Biochemist: The target is a tetratricopeptide repeat protein from Frankia sp. CiP3.

Target sequence: GDVETAYEIDRESFEVFRRSLGSDHPSTLACAVNLASELYAQGEFQAAHDRDVDILARSKQTSGEEHPATLVCSANLAMDLRALGRTEEAGRLHASTITQMDQTLGVEHPATRAAAGWVRSNCDIDPLPL

Starting minibinder: DRELAIYLALFQMRGLGRRNPDVEEFVAEVEEALRRGEDPESPFRRIVRNPSLRSYLERQFERYGLSPSFFSLFDD

In silico complex, binder last:
Amino acid sequence: GDVETAYEIDRESFEVFRRSLGSDHPSTLACAVNLASELYAQGEFQAAHDRDVDILARSKQTSGEEHPATLVCSANLAMDLRALGRTEEAGRLHASTITQMDQTLGVEHPATRAAAGWVRSNCDIDPLPL
Amino acid sequence: DRELAIYLALFQMRGLGRRNPDVEEFVAEVEEALRRGEDPESPFRRIVRNPSLRSYLERQFERYGLSPSFFSLFDD
Repeated sequence: GDVETAYEIDRESFEVFRRSLGSDHPSTLACAVNLASELYAQGEFQAAHDRDVDILARSKQTSGEEHPATLVCSANLAMDLRALGRTEEAGRLHASTITQMDQTLGVEHPATRAAAGWVRSNCDIDPLPL
Repeated sequence: DRELAIYLALFQMRGLGRRNPDVEEFVAEVEEALRRGEDPESPFRRIVRNPSLRSYLERQFERYGLSPSFFSLFDD
């Protein structure tokens, strides 16, 4: 189906980006975020978690803890933790992340609303809407 | 590096396609070629048939760091 086709293309994109641009490049990380969300949609929660942990660490290093891309990844990681049954850890991360998203993006920003509702956001290479 | 350029362009166009149905349709052509193992450059070579779409994408690519002359890779 369309989900499997999108996953296969995104996996290839990730490998091409990683080889050519490096693991920390914003384009590589954006692709990795989308790849992790596709794994999550397929019920592969441990795999999504493992990718989101790596993405978060790299995004913090390259863009900082308060950057919108970092906050989106942090919210996605909280969702992975909840799906894996680590509910206390998920709740703490989610609450902290939402507080920071409210301050940096605003309560009405689509990414903040999605995270508040425990819905994953994708990260495009395109900058956040102006 | 044509492979990188194609995949990077595809990734950017998928984002743009959420806001532009003509871009969405073009993305579908490229993705279908990749899925079938066909030449993914063929849809790019046919973009001359849609000069307004090409101009739009060139303006967007310039904004996001791809070369504005990206599509000239596929001109003869």

Structural biologist: All structures and binding effects here are computed predictions, not measurements.

Biochemist: What does the binder's first trial, I6T+P68S, do?

Structural biologist: Neither I6 in helix 1 nor P68 in a loop steadily touches the target. Predicted binding is improved, and both mutations are kept. The new residues make no steady contact either, while binder F11 loses target D124 and I125, and binder Q12 loses I125. The contacts don't explain the gain.

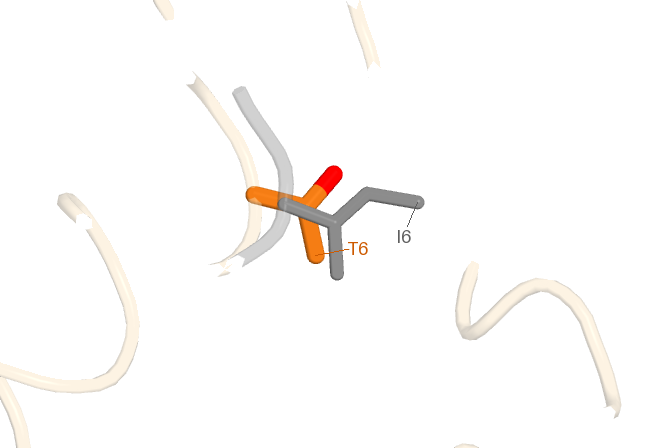
I6T, with the old side chain gray and the new one orange; target residues, blue in close-ups, are too distant to appear here. Each close-up shows one of several predicted models, with close polar atoms joined by dashes; some don't hold up in repeat predictions, and the text doesn't count them.

Biochemist: And R19D, in helix 1?

Structural biologist: Binder R19 grazes target I125 and D126. The predicted effect is negative. The aspartate finds no steady partner and the binder shifts, plausibly repelled by target D124 and D126.

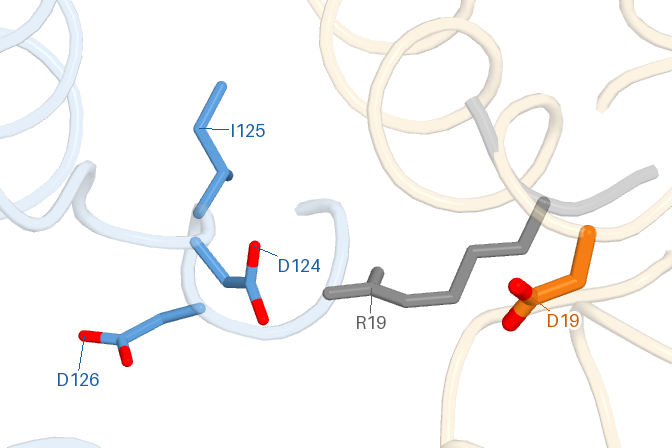
R19D beside target D124, I125 and D126.

Biochemist: What about R18E, next door?

Structural biologist: Binder R18 forms a salt bridge with target D124. The variant scores below the best design so far. The glutamate only brushes target N122 and the binder moves, so reversing the charge probably costs a useful ion pair.

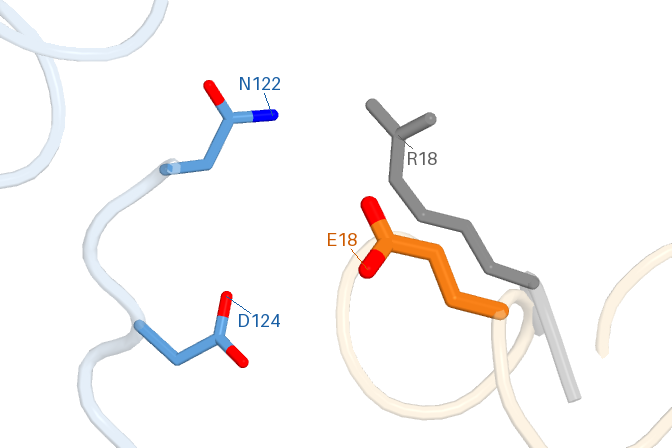
R18E with target N122 and D124.

Biochemist: How does R14W+R19M fare?

Structural biologist: Binder R14 pairs with target D10, while binder R19 skims target I125 and D126. Predicted binding is greatly reduced, with no reliable placement of the binder. Losing two positive charges facing an acidic surface may be responsible, as may tryptophan's bulk.

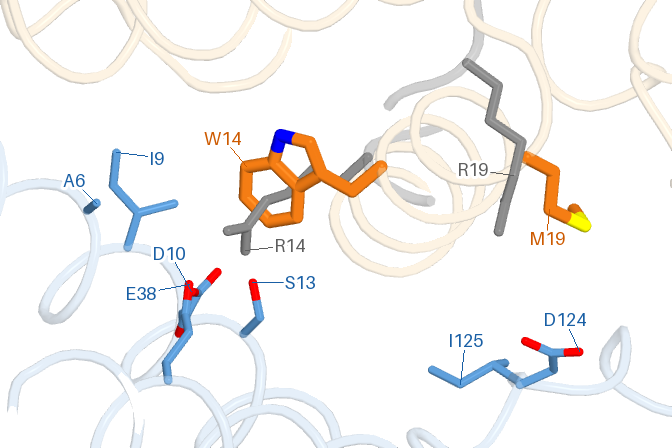
R14W+R19M near target D10, E38, D124 and I125.

Biochemist: What happens with Y64L, in helix 4?

Structural biologist: Binder Y64 rests against target P127. The predicted effect is positive, so leucine is carried forward. It lightly touches target H25 and S27 instead. A smaller side chain may fit more easily, though such faint contacts explain little.

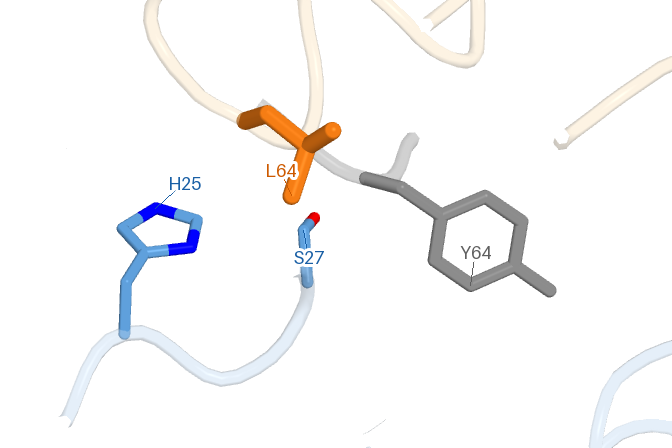
Y64L near target H25 and S27, with the old binder laid onto the new pose.

Biochemist: And Y7H+N20E+L66V?

Structural biologist: Binder Y7, in helix 1, lies against target E12, S13, V16 and F17; the two loop residues have no steady partners. This scores above the best design so far, and all three stay. In a shifted pose, histidine keeps tyrosine's contacts and adds a hydrogen bond to target S13. Binder V66 grazes target L21, and the backbone of binder L64 hydrogen-bonds to target H25. The new bonds may help, but no single mutation can take the credit.

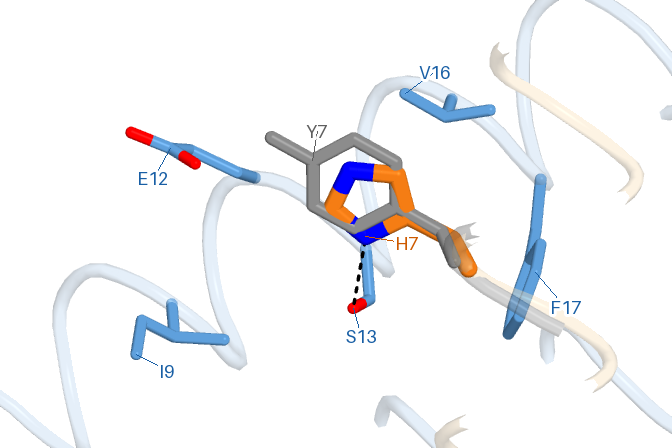
Y7H among target E12, S13, V16 and F17.

Biochemist: What comes of F11Y+E31R+V66T?

Structural biologist: Binder F11 sits against target F17, A30 and C31. Binder E31, in helix 2, meets target I9, and binder V66 brushes target L21. The predicted effect is strongly negative, and no dependable pose emerges. Tyrosine's hydroxyl may suit that nonpolar patch poorly, but the other mutations could also be responsible.

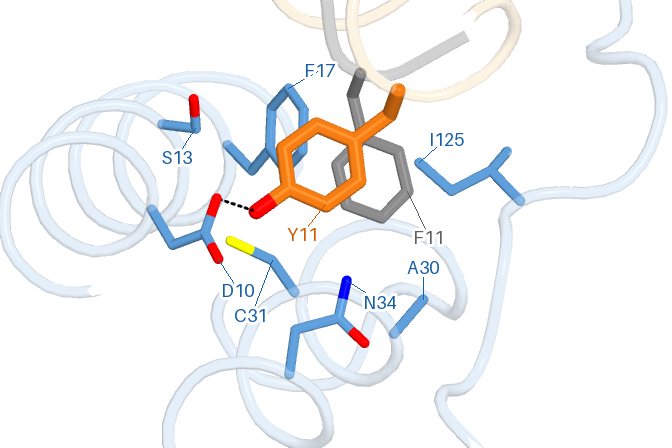
F11Y with target F17, A30, C31 and N34.

Biochemist: How about S52W, in helix 4?

Structural biologist: Binder S52 has no lasting target contact. Predicted binding is sharply reduced, leaving the binder's position uncertain. Contacts offer no explanation; perhaps serine supports the binder's own shape.

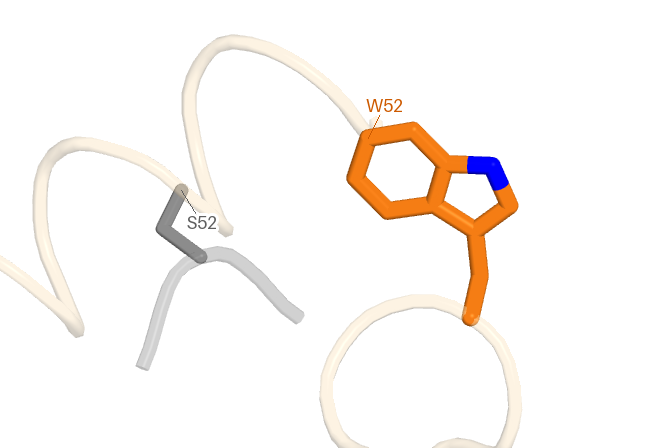
S52W laid onto the earlier design's pose, with no target residue close enough to draw.

Biochemist: And Y56W, a turn further along?

Structural biologist: Binder Y56 leans on target L130. The variant scores far below the best design so far and cannot be placed with confidence. The larger ring may not fit beside the target's tail.

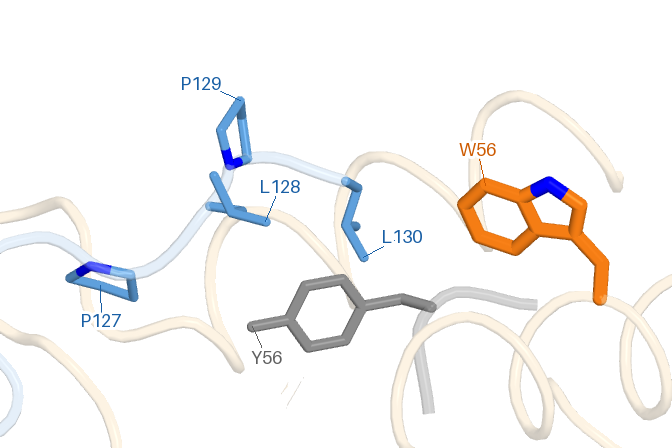
Y56W laid onto the earlier design's pose, beside target P127 through L130.

Biochemist: What does R14A do?

Structural biologist: Binder R14 makes the salt bridge to target D10. Predicted binding is reduced. Alanine holds no steady contact, and the binder shifts, separating its L64 from target H25. This single mutation suggests that arginine's reach and charge matter.

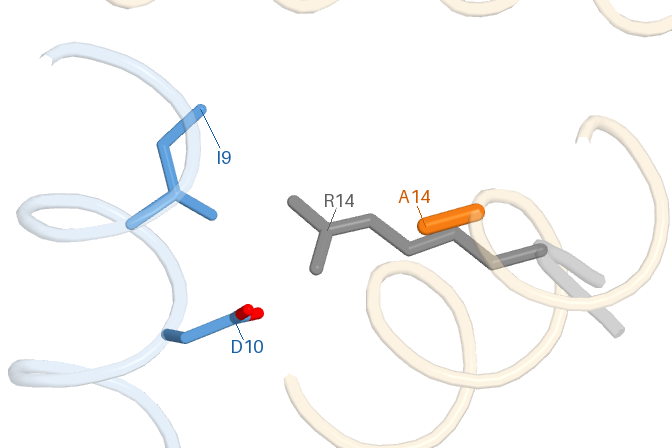
R14A with target I9 and D10.

Biochemist: What about F11Y+R19P+L64Q?

Structural biologist: Binder F11 covers target F17, A30 and C31, binder R19 now has no steady partner, and binder L64 holds target H25. The predicted effect is heavily negative, with no trustworthy pose. Proline could disrupt helix 1, and the other mutations add polarity at packing sites; their effects can't be separated.

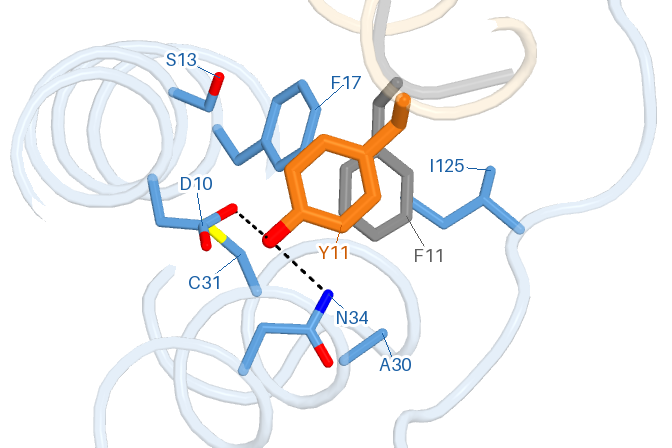
F11Y surrounded by target S13, F17, A30 and C31.

Biochemist: How does G15L+E31V turn out?

Structural biologist: Binder G15, in helix 1, just reaches target D124 and P127, while binder E31 touches target I9. Predicted binding is much reduced. Leucine grazes target N34 and C123, valine meets target T5 and I9, and the displaced binder loses target H25. Added bulk at position 15 might obstruct close approach, though the valine could matter too.

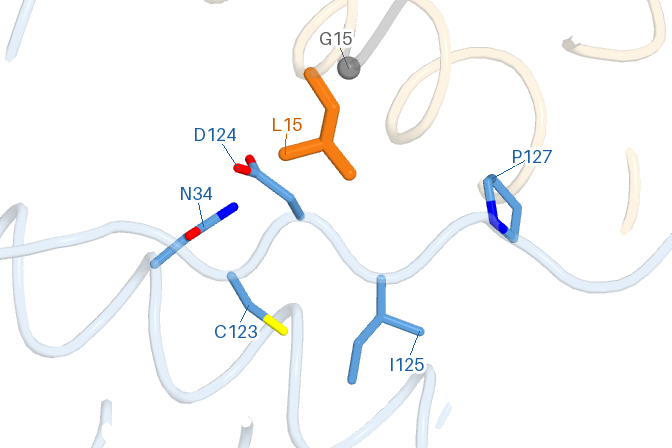
G15L near target N34, C123, D124 and P127.

Biochemist: And S52A?

Structural biologist: Binder S52 still lacks a steady target partner. This scores far below the best design so far. Alanine makes no steady contact either, but the pose changes and binder L64 leaves target H25. Since small and large replacements both suffer, serine's hydroxyl may stabilize the local fold.

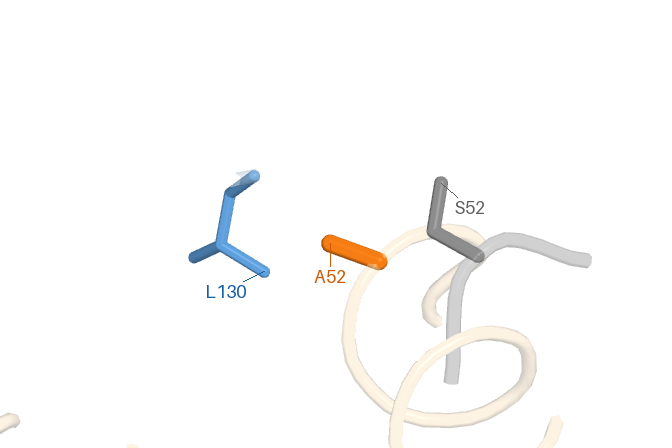
S52A with target L130.

Biochemist: What is the effect of F11L+E31W+Y56V?

Structural biologist: Binder F11 contacts target F17, A30 and C31; binder E31 and Y56 contact target I9 and L130, respectively. Predicted binding is greatly reduced. Leucine keeps target F17 and C31 but trades A30 for C123, tryptophan stays on I9, and valine loses L130. The shifted binder gains salt bridges but drops hydrogen bonds to target S20 and H25. Poorer packing may outweigh the added ion pairs.

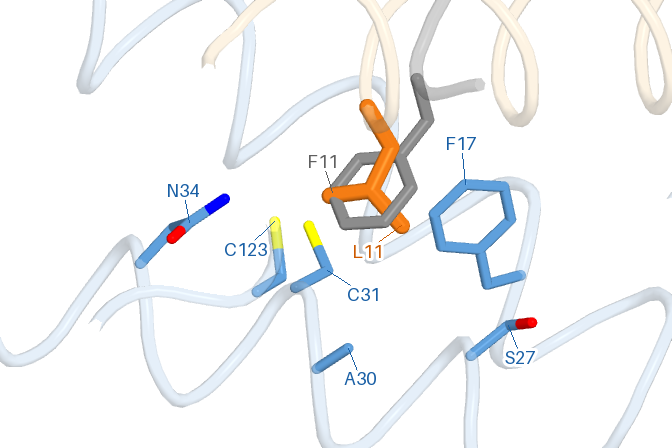
F11L among target F17, A30, C31 and C123.

Biochemist: How about L16W, in helix 1?

Structural biologist: Binder L16 nestles against target L130. The predicted effect is strongly negative. Tryptophan finds no stable contact, and the binder moves off target H25. The ring is probably too bulky for leucine's place.

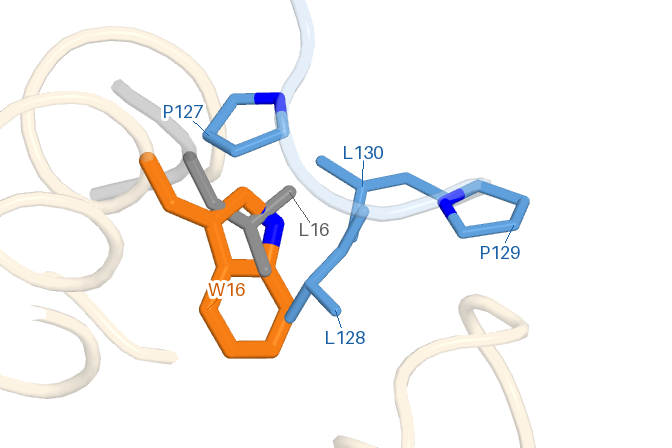
L16W beside target P127 through L130.

Biochemist: And E31D?

Structural biologist: Binder E31 lies against target I9. The variant scores far below the best design so far, without a reliable pose. Aspartate keeps the charge but is one methylene shorter, so reach or its weaker helix preference may be the cause.

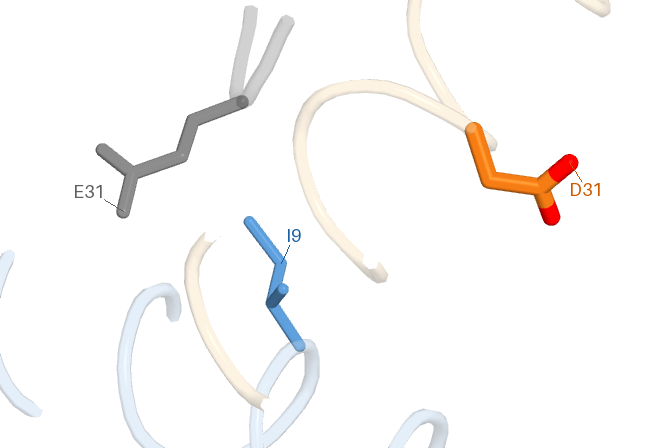
E31D laid onto the earlier design's pose, near target I9.

Biochemist: What happens with L8R, in helix 1?

Structural biologist: Binder L8 touches target F17. Predicted binding is improved, and the mutation is kept. Arginine still lies against F17, presumably through its hydrocarbon stem. The binder shifts off target H25, but its L10 and R14 now meet target I9, and R14 hydrogen-bonds to the backbone of target A6. That seating, or extra positive charge near an acidic target, may explain the gain.

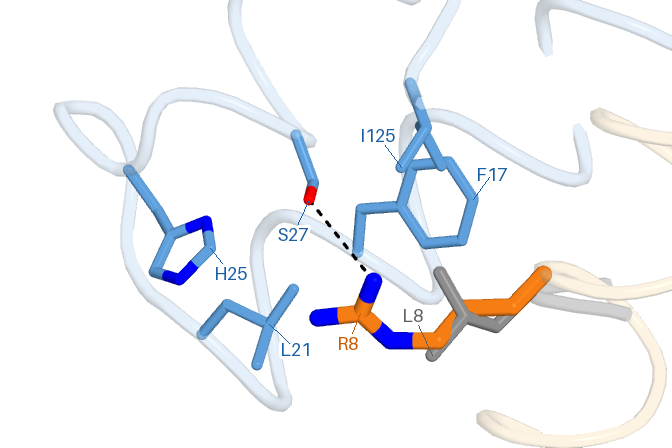
L8R with target F17, L21, H25, S27 and I125.

Biochemist: And L4I+Q12E+L64V?

Structural biologist: Binder L4 spans target V16, F17, S20 and L21. Binder Q12 skims target I125 and D126, and binder L64 now has no steady contact. Predicted binding is sharply reduced. Isoleucine retains only target S20, and neither other new residue has a steady partner. Binder D1 also loses its hydrogen bond to target S20, and binder R35 leaves target T5. Lost hydrophobic packing is a plausible cause, though no mutation is isolated.

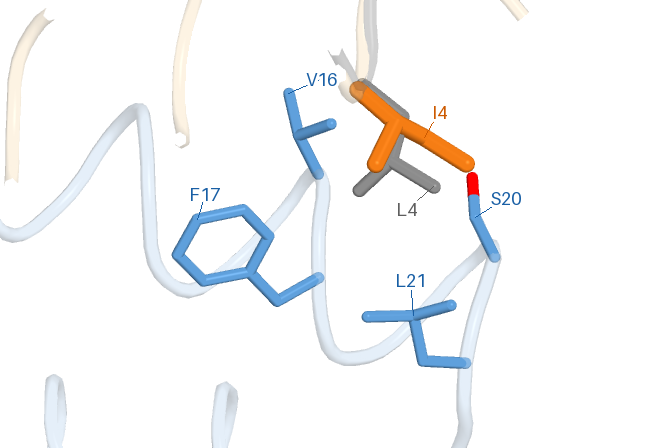
L4I with target V16, F17, S20 and L21.

Biochemist: Which design is best overall?

Structural biologist: The one carrying I6T+Y7H+L8R+N20E+Y64L+L66V+P68S. It scores far above the start, with a confidently predicted interface.

Its sequence: DRELATHRALFQMRGLGRREPDVEEFVAEVEEALRRGEDPESPFRRIVRNPSLRSYLERQFERLGVSSSFFSLFDD

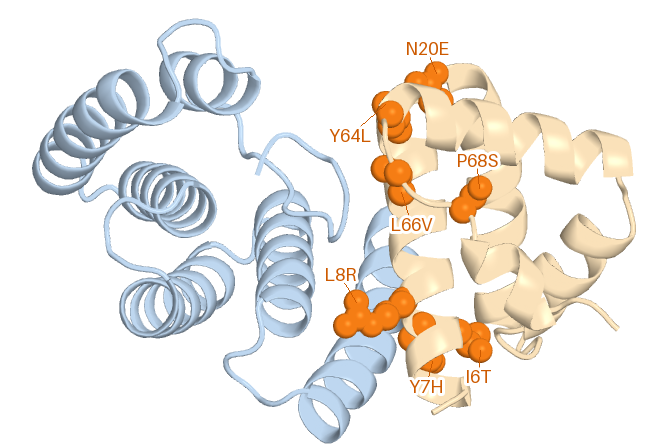
The whole final complex, with the target pale blue, the binder pale orange and side chains that differ from the start as orange spheres.

Biochemist: So what does this target want from a binder?

Structural biologist: The predictions favor an interface carried by helix 1. Leucine at 4, histidine at 7, arginine at 8 and phenylalanine at 11 gather around target F17, with the histidine also hydrogen-bonding to target S13. Arginine at 14 pairs with target D10 and E38, and arginine at 18 with target D124. At one edge, binder D1 and E3 engage target S20 and R19; at another, binder L10, E31 and L34 cover target I9.

They also favor keeping serine at 52 and glutamate at 31. They disfavor acidic residues at binder positions 18 and 19, trimming the arginine at 14, and tryptophan at 16, 52 or 56. Replacements at 4, 11 and 15 look risky too, although that evidence comes only from combined mutations.